# Refining a minibinder against a Halobacteriales HrcA domain protein

The target was the winged helix-turn-helix transcription repressor HrcA DNA-binding domain-containing protein from Halobacteriales.

Target sequence: MVQIDLTTSQEQTLTALVNHHRSADGPVKGQTIADDVDRSLGTVQNQMQSLAQLGLVEGHSGPEGGYVPTEQAYAALGRDPGAETESLTVARDFERLDVTVDGIRFTTVNHPEECRAQLHLQQSVGQFSVGQAVAAGPTPKHNLVVAGTIVAIDDTQNTLILDIAQVEAPVEPPE

Starting minibinder: QRRFAMSPAEYERKRQELLEKIRRLAEEGMYEDDFDFWFLRLMLRLFAEVYKRERRRRRRRRRRR

Modelled complex:
Amino acid sequence: MVQIDLTTSQEQTLTALVNHHRSADGPVKGQTIADDVDRSLGTVQNQMQSLAQLGLVEGHSGPEGGYVPTEQAYAALGRDPGAETESLTVARDFERLDVTVDGIRFTTVNHPEECRAQLHLQQSVGQFSVGQAVAAGPTPKHNLVVAGTIVAIDDTQNTLILDIAQVEAPVEPPE
Amino acid sequence: QRRFAMSPAEYERKRQELLEKIRRLAEEGMYEDDFDFWFLRLMLRLFAEVYKRERRRRRRRRRRR
Repeated sequence: MVQIDLTTSQEQTLTALVNHHRSADGPVKGQTIADDVDRSLGTVQNQMQSLAQLGLVEGHSGPEGGYVPTEQAYAALGRDPGAETESLTVARDFERLDVTVDGIRFTTVNHPEECRAQLHLQQSVGQFSVGQAVAAGPTPKHNLVVAGTIVAIDDTQNTLILDIAQVEAPVEPPE
Repeated sequence: QRRFAMSPAEYERKRQELLEKIRRLAEEGMYEDDFDFWFLRLMLRLFAEVYKRERRRRRRRRRRR
């Protein structure tokens, strides 16, 4: 079996497709992706053709047409395709945001002065900046809440990297 | 630095705005079992911890010259 090596540009385009498709629940227009990744429509169409040859994208014709990611696209990006999940509430600097966190990954947990986590978003991370304060949760099963400061942003993985200030569980919402 | 982090004055202004919002909701009969009221109080607590940690980071940076 051949591992699929995507260029940075292909990975960004595929990420944008997956993010938009999850929100739209249908084929995503090439122009929508072009706007998100700041590239021409022609460039995105060429990239989609290449991604389709790799089995990562399906093109749909017609006025309601566009692009749809395959299950292989999710695997290539390290994501869980179409799993039923609940949205976590997200706040930034005391303001609630309309974004979806679908994963929290603790990465540095055994250092006395540092604890880090990755927040994986379904939307583009372009609205976030290093230094902003973010809180996410509570999670559905165990009512976990995480809050911290963004220390890095990984656009290609749609991920915010937090220096954690607080982790709490359970933080139970009212009935 | 300041572009990426809330200044002490901006933090205090937003904190007071949130406290006033909580106070208004309490006067209207909102209780802990209302999600919006609960979430506002949670934000107040959580972002206080984030700001406290940011202040500690700034103090350490100054000590290192």

All structures and effects on binding described here are computed estimates, and none has been tested experimentally.

## F39I

Taken alone, F39I was predicted to bind far less tightly than the starting design, our first template. In the binder's second helix, F39 had rested against target T89, A91 and R96. With isoleucine, the complex could not be modeled reliably, suggesting that a shorter, branched side chain cannot replace the flat ring.

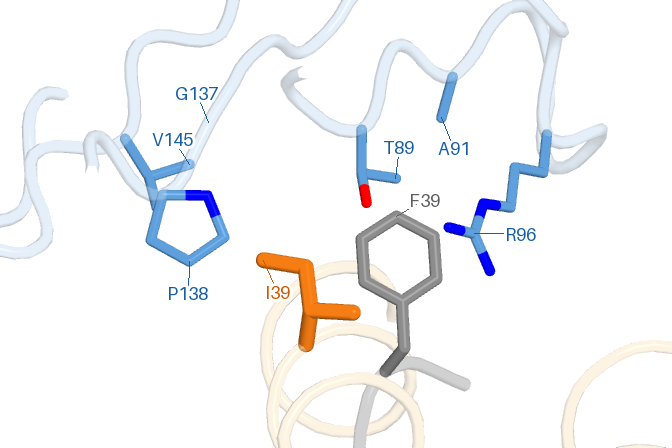
F39I near target T89, A91 and R96, with the old side chain gray, the new one orange and target residues blue. These views use one predicted model apiece and draw its polar contacts as dashes; some don't hold up in repeat predictions, and the text doesn't count them.

## D33G and F35Y

All told, the D33G/F35Y mutant was expected to bind about as strongly as the template, which was kept. Binder loop position 33 only grazed target P174 with either residue. In the second helix, Y35 lay against target P173 and P174 as F35 had, consistent with either aromatic ring suiting these prolines.

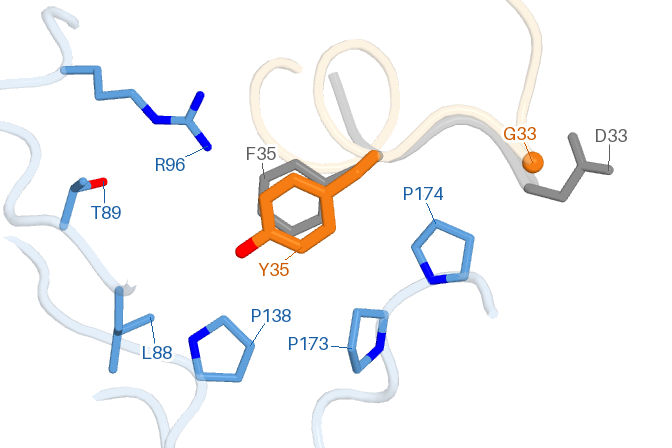
F35Y and D33G with target T89, P173 and P174.

## F47V and R53N

For F47V with R53N, the prediction was much worse binding. Both sit in the binder's second helix, where F47 had covered target A91, R92, F94 and A133 through A135, and R53 had formed a salt bridge with target D163. No dependable binding mode emerged, and either the lost ring or the lost charge could have been responsible.

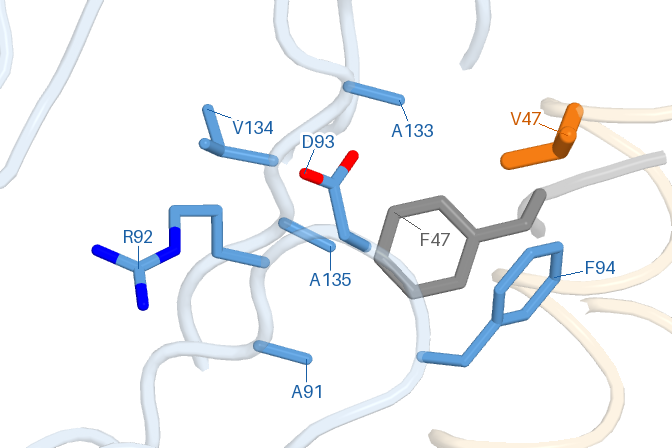
F47V among target A91, F94, A133 and A135.

## Y11L and V50W

Taken as a pair, Y11L and V50W loosened predicted binding drastically. Y11, in the binder's first helix, had touched target F94, while V50, in the second, had fitted against target A147, G148 and A165. The mutant's placement was uncertain. Tryptophan may be too bulky so close to the target's strands, although Y11L could also have contributed.

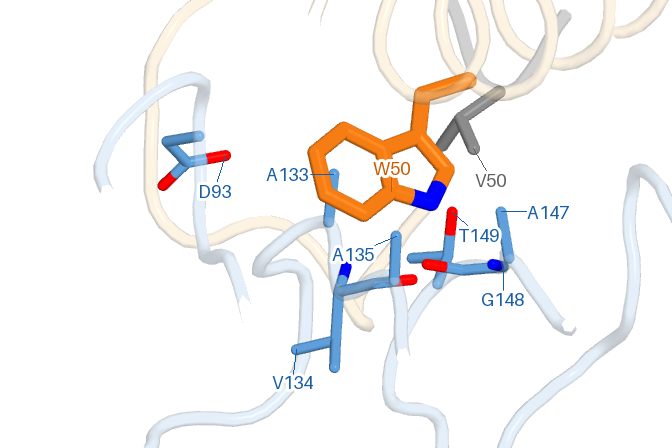
V50W overlaid on the template's pose, near target A147, G148 and T149.

## F4Y

On balance, the F4Y mutant was computed to bind more weakly. In the binder's N-terminal loop, F4 had only brushed target G131, whereas Y4 met target Q132 and made a backbone hydrogen bond with V130. Contacts along the binder's second helix were both gained and lost, leaving no clear explanation for the decline.

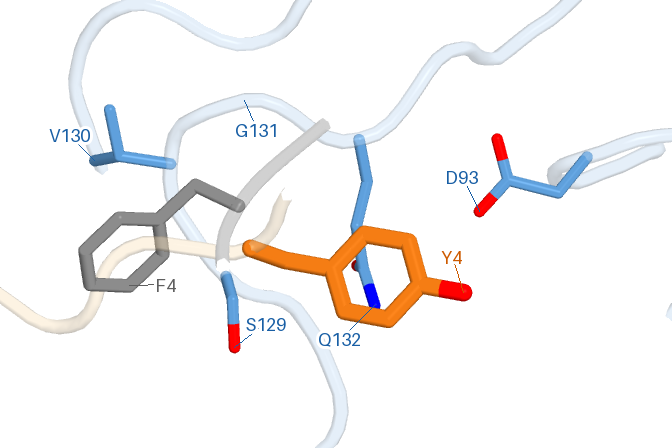
F4Y beside target V130, G131 and Q132.

## L18F and D34M

The verdict on L18F with D34M was worse predicted binding. F18, in the binder's first helix, kept leucine's contact with target F94, and loop residue M34 settled against target P174. However, binder M43 lost touch with target F94, and binder E49 with target Q166, so the added bulk may have disturbed the fit elsewhere.

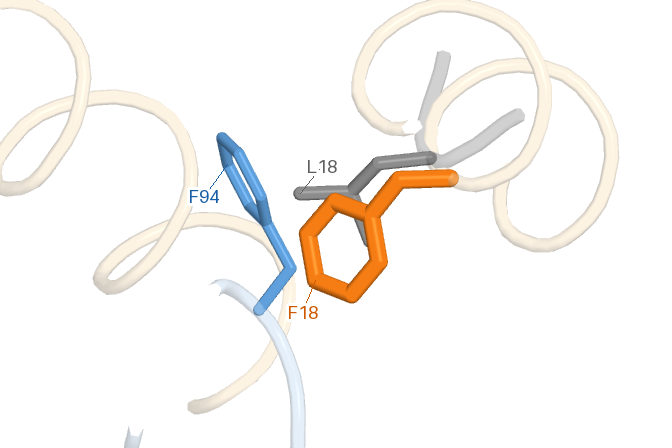
L18F next to target F94.

## Y11I and W38F

Taken together, Y11I and W38F were predicted to make binding far less tight. Binder W38, in the second helix, had spanned target P138 and V171 through P174, a proline-rich patch well suited to a broad indole ring. The mutant could not be placed with confidence. Phenylalanine may cover too little, but the binder also lost the Y11 ring beside target F94.

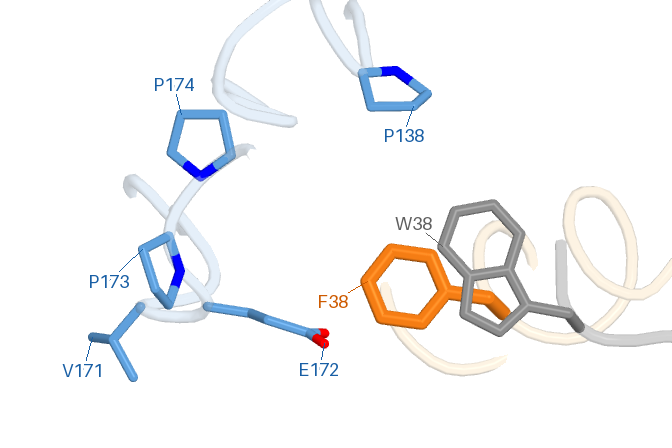
W38F with target P138 and V171 through P174.

## F47Y and R53P

Overall, the F47Y/R53P mutant bound far more weakly in the calculations, which gave no trustworthy complex. Tyrosine would bring a hydroxyl into the largely nonpolar site around target A91, A133 and A135. Proline would remove the salt bridge to target D163 and might kink the binder's helix. The two effects could not be separated.

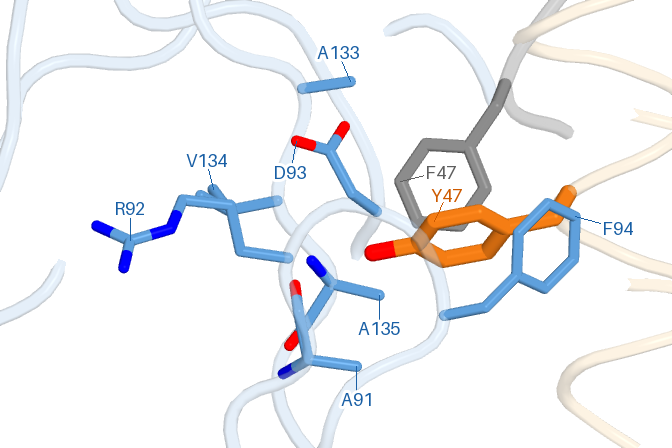
F47Y among target A91, F94, A133 and A135.

## W38M and L46M

With W38M and L46M, predicted binding came out much worse. L46, in the binder's second helix, had nestled against target V145, A147 and Q166, while W38 had covered the target's proline-rich patch. No reliable arrangement was found with the flexible methionines, suggesting that shape matters, beyond hydrophobicity, at one or both positions.

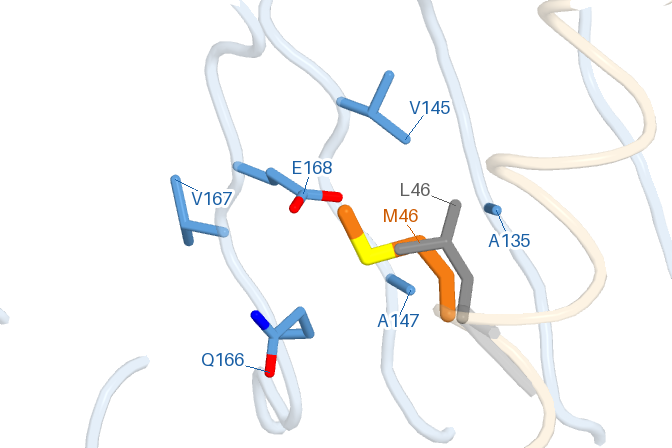
L46M near target V145, A147 and Q166.

## A5I and K14G

As modeled, the A5I/K14G mutant seemed likely to bind about as tightly as the template, and it was not adopted. Binder loop position 5 still only skimmed target G131. Glycine in the first helix gave up most of K14's contact with target F94, which suggests that this contact contributed little.

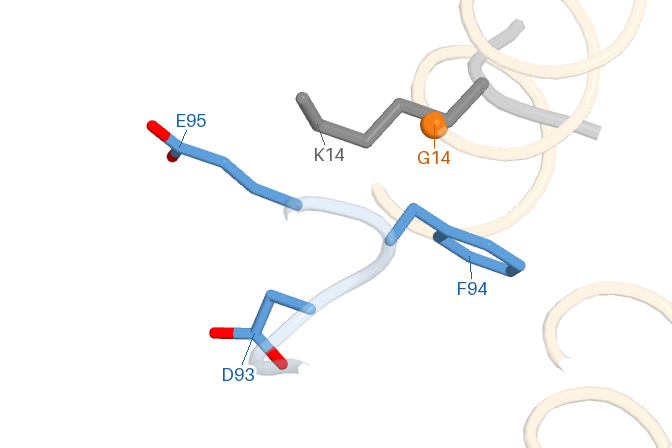
K14G with target D93, F94 and E95.

## F35Y and M43E

All told, the F35Y/M43E mutant was predicted to bind more strongly, and it became the template. Binder Y35 stayed against target P173 and P174 and gained a hydrogen bond to T89, which phenylalanine's side chain cannot make. Farther along the helix, E43 retained contact with target A91 but not F94. Because F35Y had brought no gain alongside D33G, the hydroxyl alone cannot be credited.

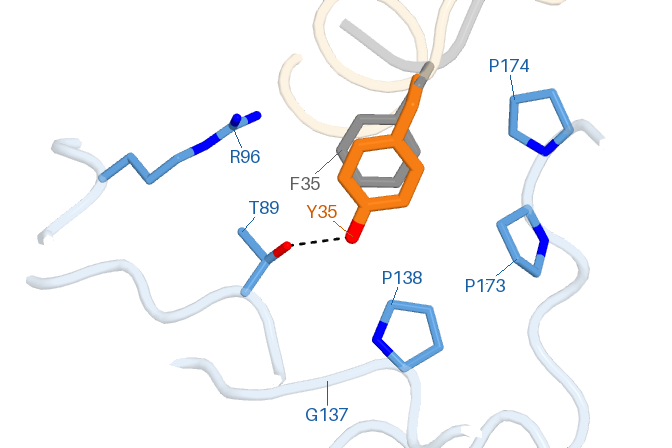
F35Y with target T89, P173 and P174.

## D36W and L42Q

For D36W with L42Q, the forecast was far worse binding. In the binder's second helix, D36 had formed a salt bridge with target R96, and L42 had leaned on target V171. The mutant's position was unresolved, plausibly because it gave up a charge pair and made a hydrophobic contact polar at the same time.

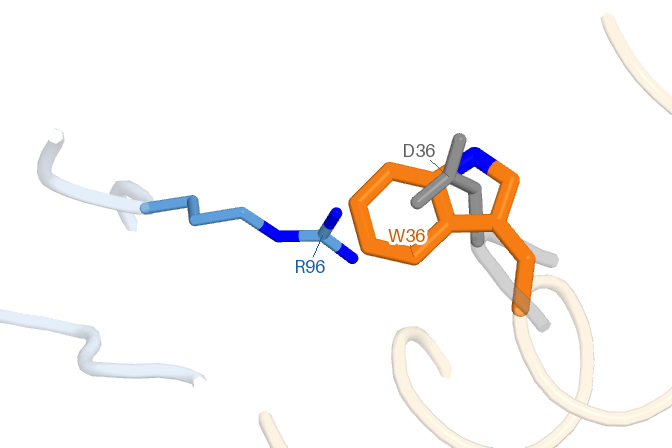
D36W overlaid on the template's pose, beside target R96.

## R2Y

Taken alone, R2Y was expected to tighten binding, and it joined the template. Binder R2 had made no lasting contact, whereas Y2 lay against target V151 and hydrogen-bonded to D163. Nearby, binder F4 reached target A133 and T149, and binder A5 formed a backbone hydrogen bond with target G131. The ring may have anchored the whole N-terminal loop.

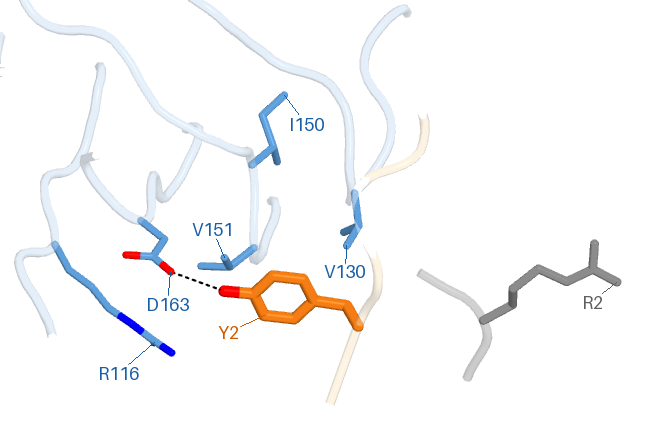
R2Y near target V130, V151 and D163, with the earlier binder overlaid on the mutant's pose.

## A5S and R53K

In sum, the A5S/R53K mutant was computed to bind more strongly, and both mutations were carried forward. Binder S5 kept the backbone pairing with target G131 and added hydrogen bonds to target D93 and the G131 backbone, as a small hydroxyl side chain can. Binder K53 preserved the salt bridge to target D163, though it lost arginine's hydrogen bonds. This comparison alone could not apportion the gain.

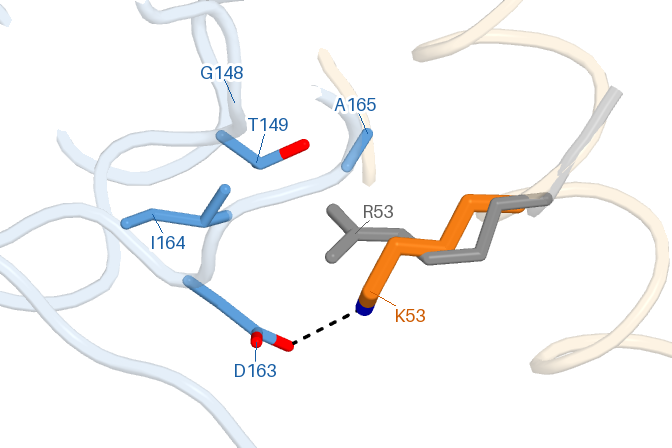
R53K with target T149, D163, I164 and A165.

## E43F and F47D

The upshot of E43F with F47D was far worse predicted binding. In the binder's second helix, E43 had touched only target A91, while F47 had filled the largely nonpolar site around target A91, F94 and A133 through A135. The mutant found no dependable placement. Burying a charged aspartate there would probably be costly, although the bulkier F43 could also have contributed.

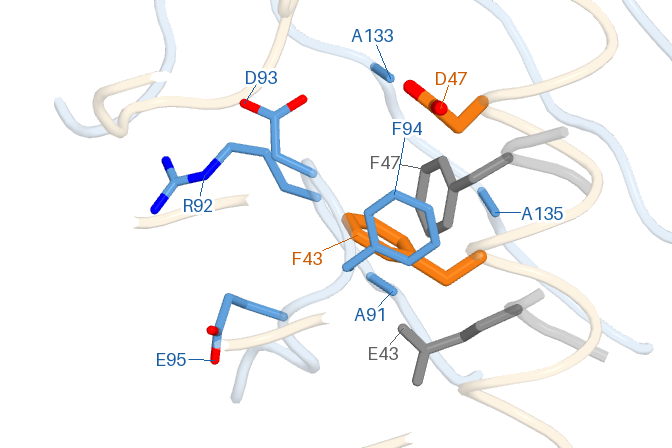
F47D and E43F overlaid on the template's pose, among target A91, F94, A133 and A135.

## K53R

Taken alone, the reversion K53R made predicted binding less tight, so lysine stayed. Binder R53 still paired with target D163 and added a hydrogen bond to the I164 backbone, but binder S5 lost its bond to target D93. This isolated a preference for lysine in this template, perhaps because it let the N-terminal loop sit more favorably.

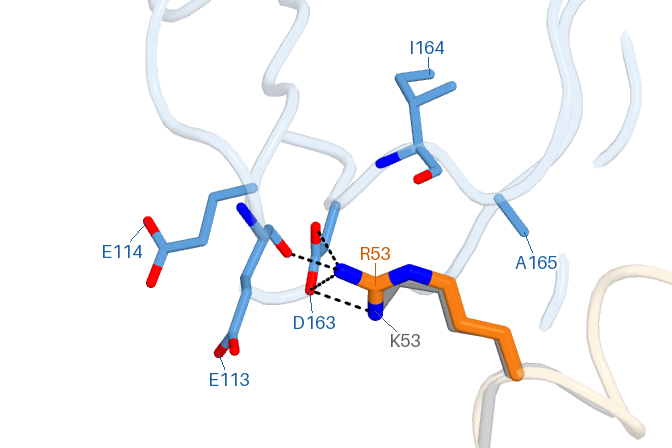
K53R with target D163, I164 and A165.

## Y2Q and F39Y

Overall, the Y2Q/F39Y mutant was predicted to bind far more weakly. Binder Q2 still touched target V130 but lost the ring's contacts with T149 and V151. Binder Y39 traded target T89 for R96, P138 and a hydrogen bond to the G137 backbone, while binder Y35 also let go of T89. Either a looser loop or a shifted helix might explain the drop.

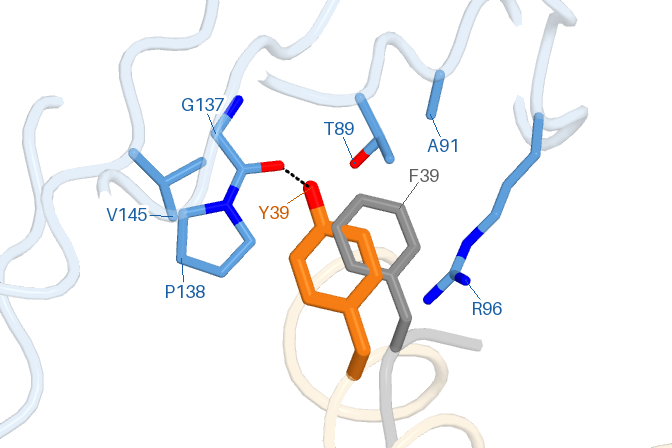
F39Y with target T89, R96, G137 and P138.

## D34N

As for the D34N mutant, it was expected to bind much as the template did, and it was not kept. Aspartate and asparagine alike hardly reached target P174 from the loop between the binder's helices, so the charge there probably mattered little.

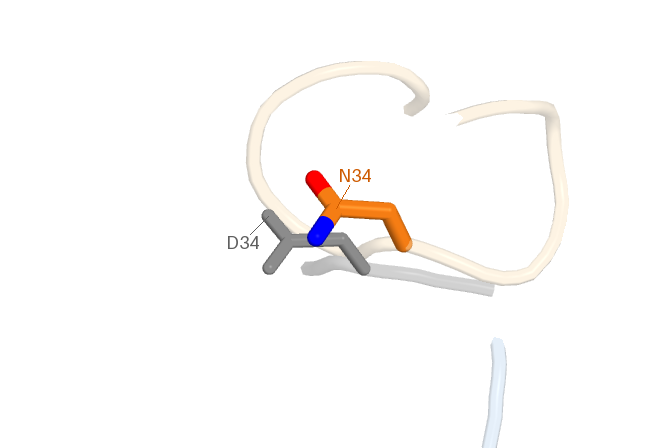
D34N, with no target residue near enough to draw.

## R3L and F4H

Taken jointly, R3L and F4H were predicted to leave binding far less tight. Binder R3 had only glanced off target V130 and G131, but F4 had rested on target A133 and T149. No convincing complex was obtained. The more polar histidine may have loosened the N-terminal loop, though an effect of R3L cannot be excluded.

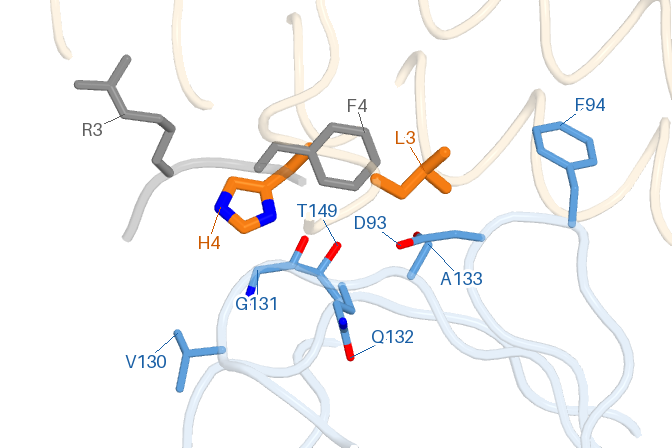
R3L and F4H overlaid on the template's pose, near target V130, G131, A133 and T149.

## The resulting design

The best design carried R2Y, A5S, F35Y, M43E and R53K. It was predicted to bind far better than the starting design, with a confidently modeled interface.

Final sequence: QYRFSMSPAEYERKRQELLEKIRRLAEEGMYEDDYDFWFLRLELRLFAEVYKKERRRRRRRRRRR

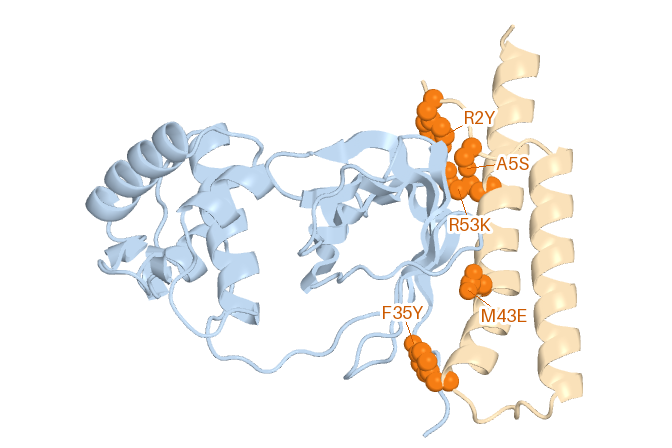
The final complex, with the target pale blue, the binder pale orange and the mutated side chains as orange spheres.

## What the target wants from a binder

The predictions favor a helix that lays shape-matched hydrophobic side chains across the target's strands and loops: W38 on the proline-rich patch, F39 by target T89, and L46, F47 and a compact V50 on the alanine-rich surface. Binder M6, Y11 and L18 gather around target F94. Complementary charges flank this core, with binder D36, R45 and K53 pairing with target R96, E168 and D163, respectively.

Single mutations support tyrosine over arginine at binder position 2, phenylalanine over isoleucine at 39 and lysine over arginine at 53. The hydrogen-bonding S5 and Y35, like E43, were favored only in combinations, while changes at 14, 33 and 34 could be tolerated.

The predictions argue against replacing F4, shrinking the core aromatics, crowding position 50, or putting charge at 47 or proline at 53, although most of these warnings rest on paired mutations.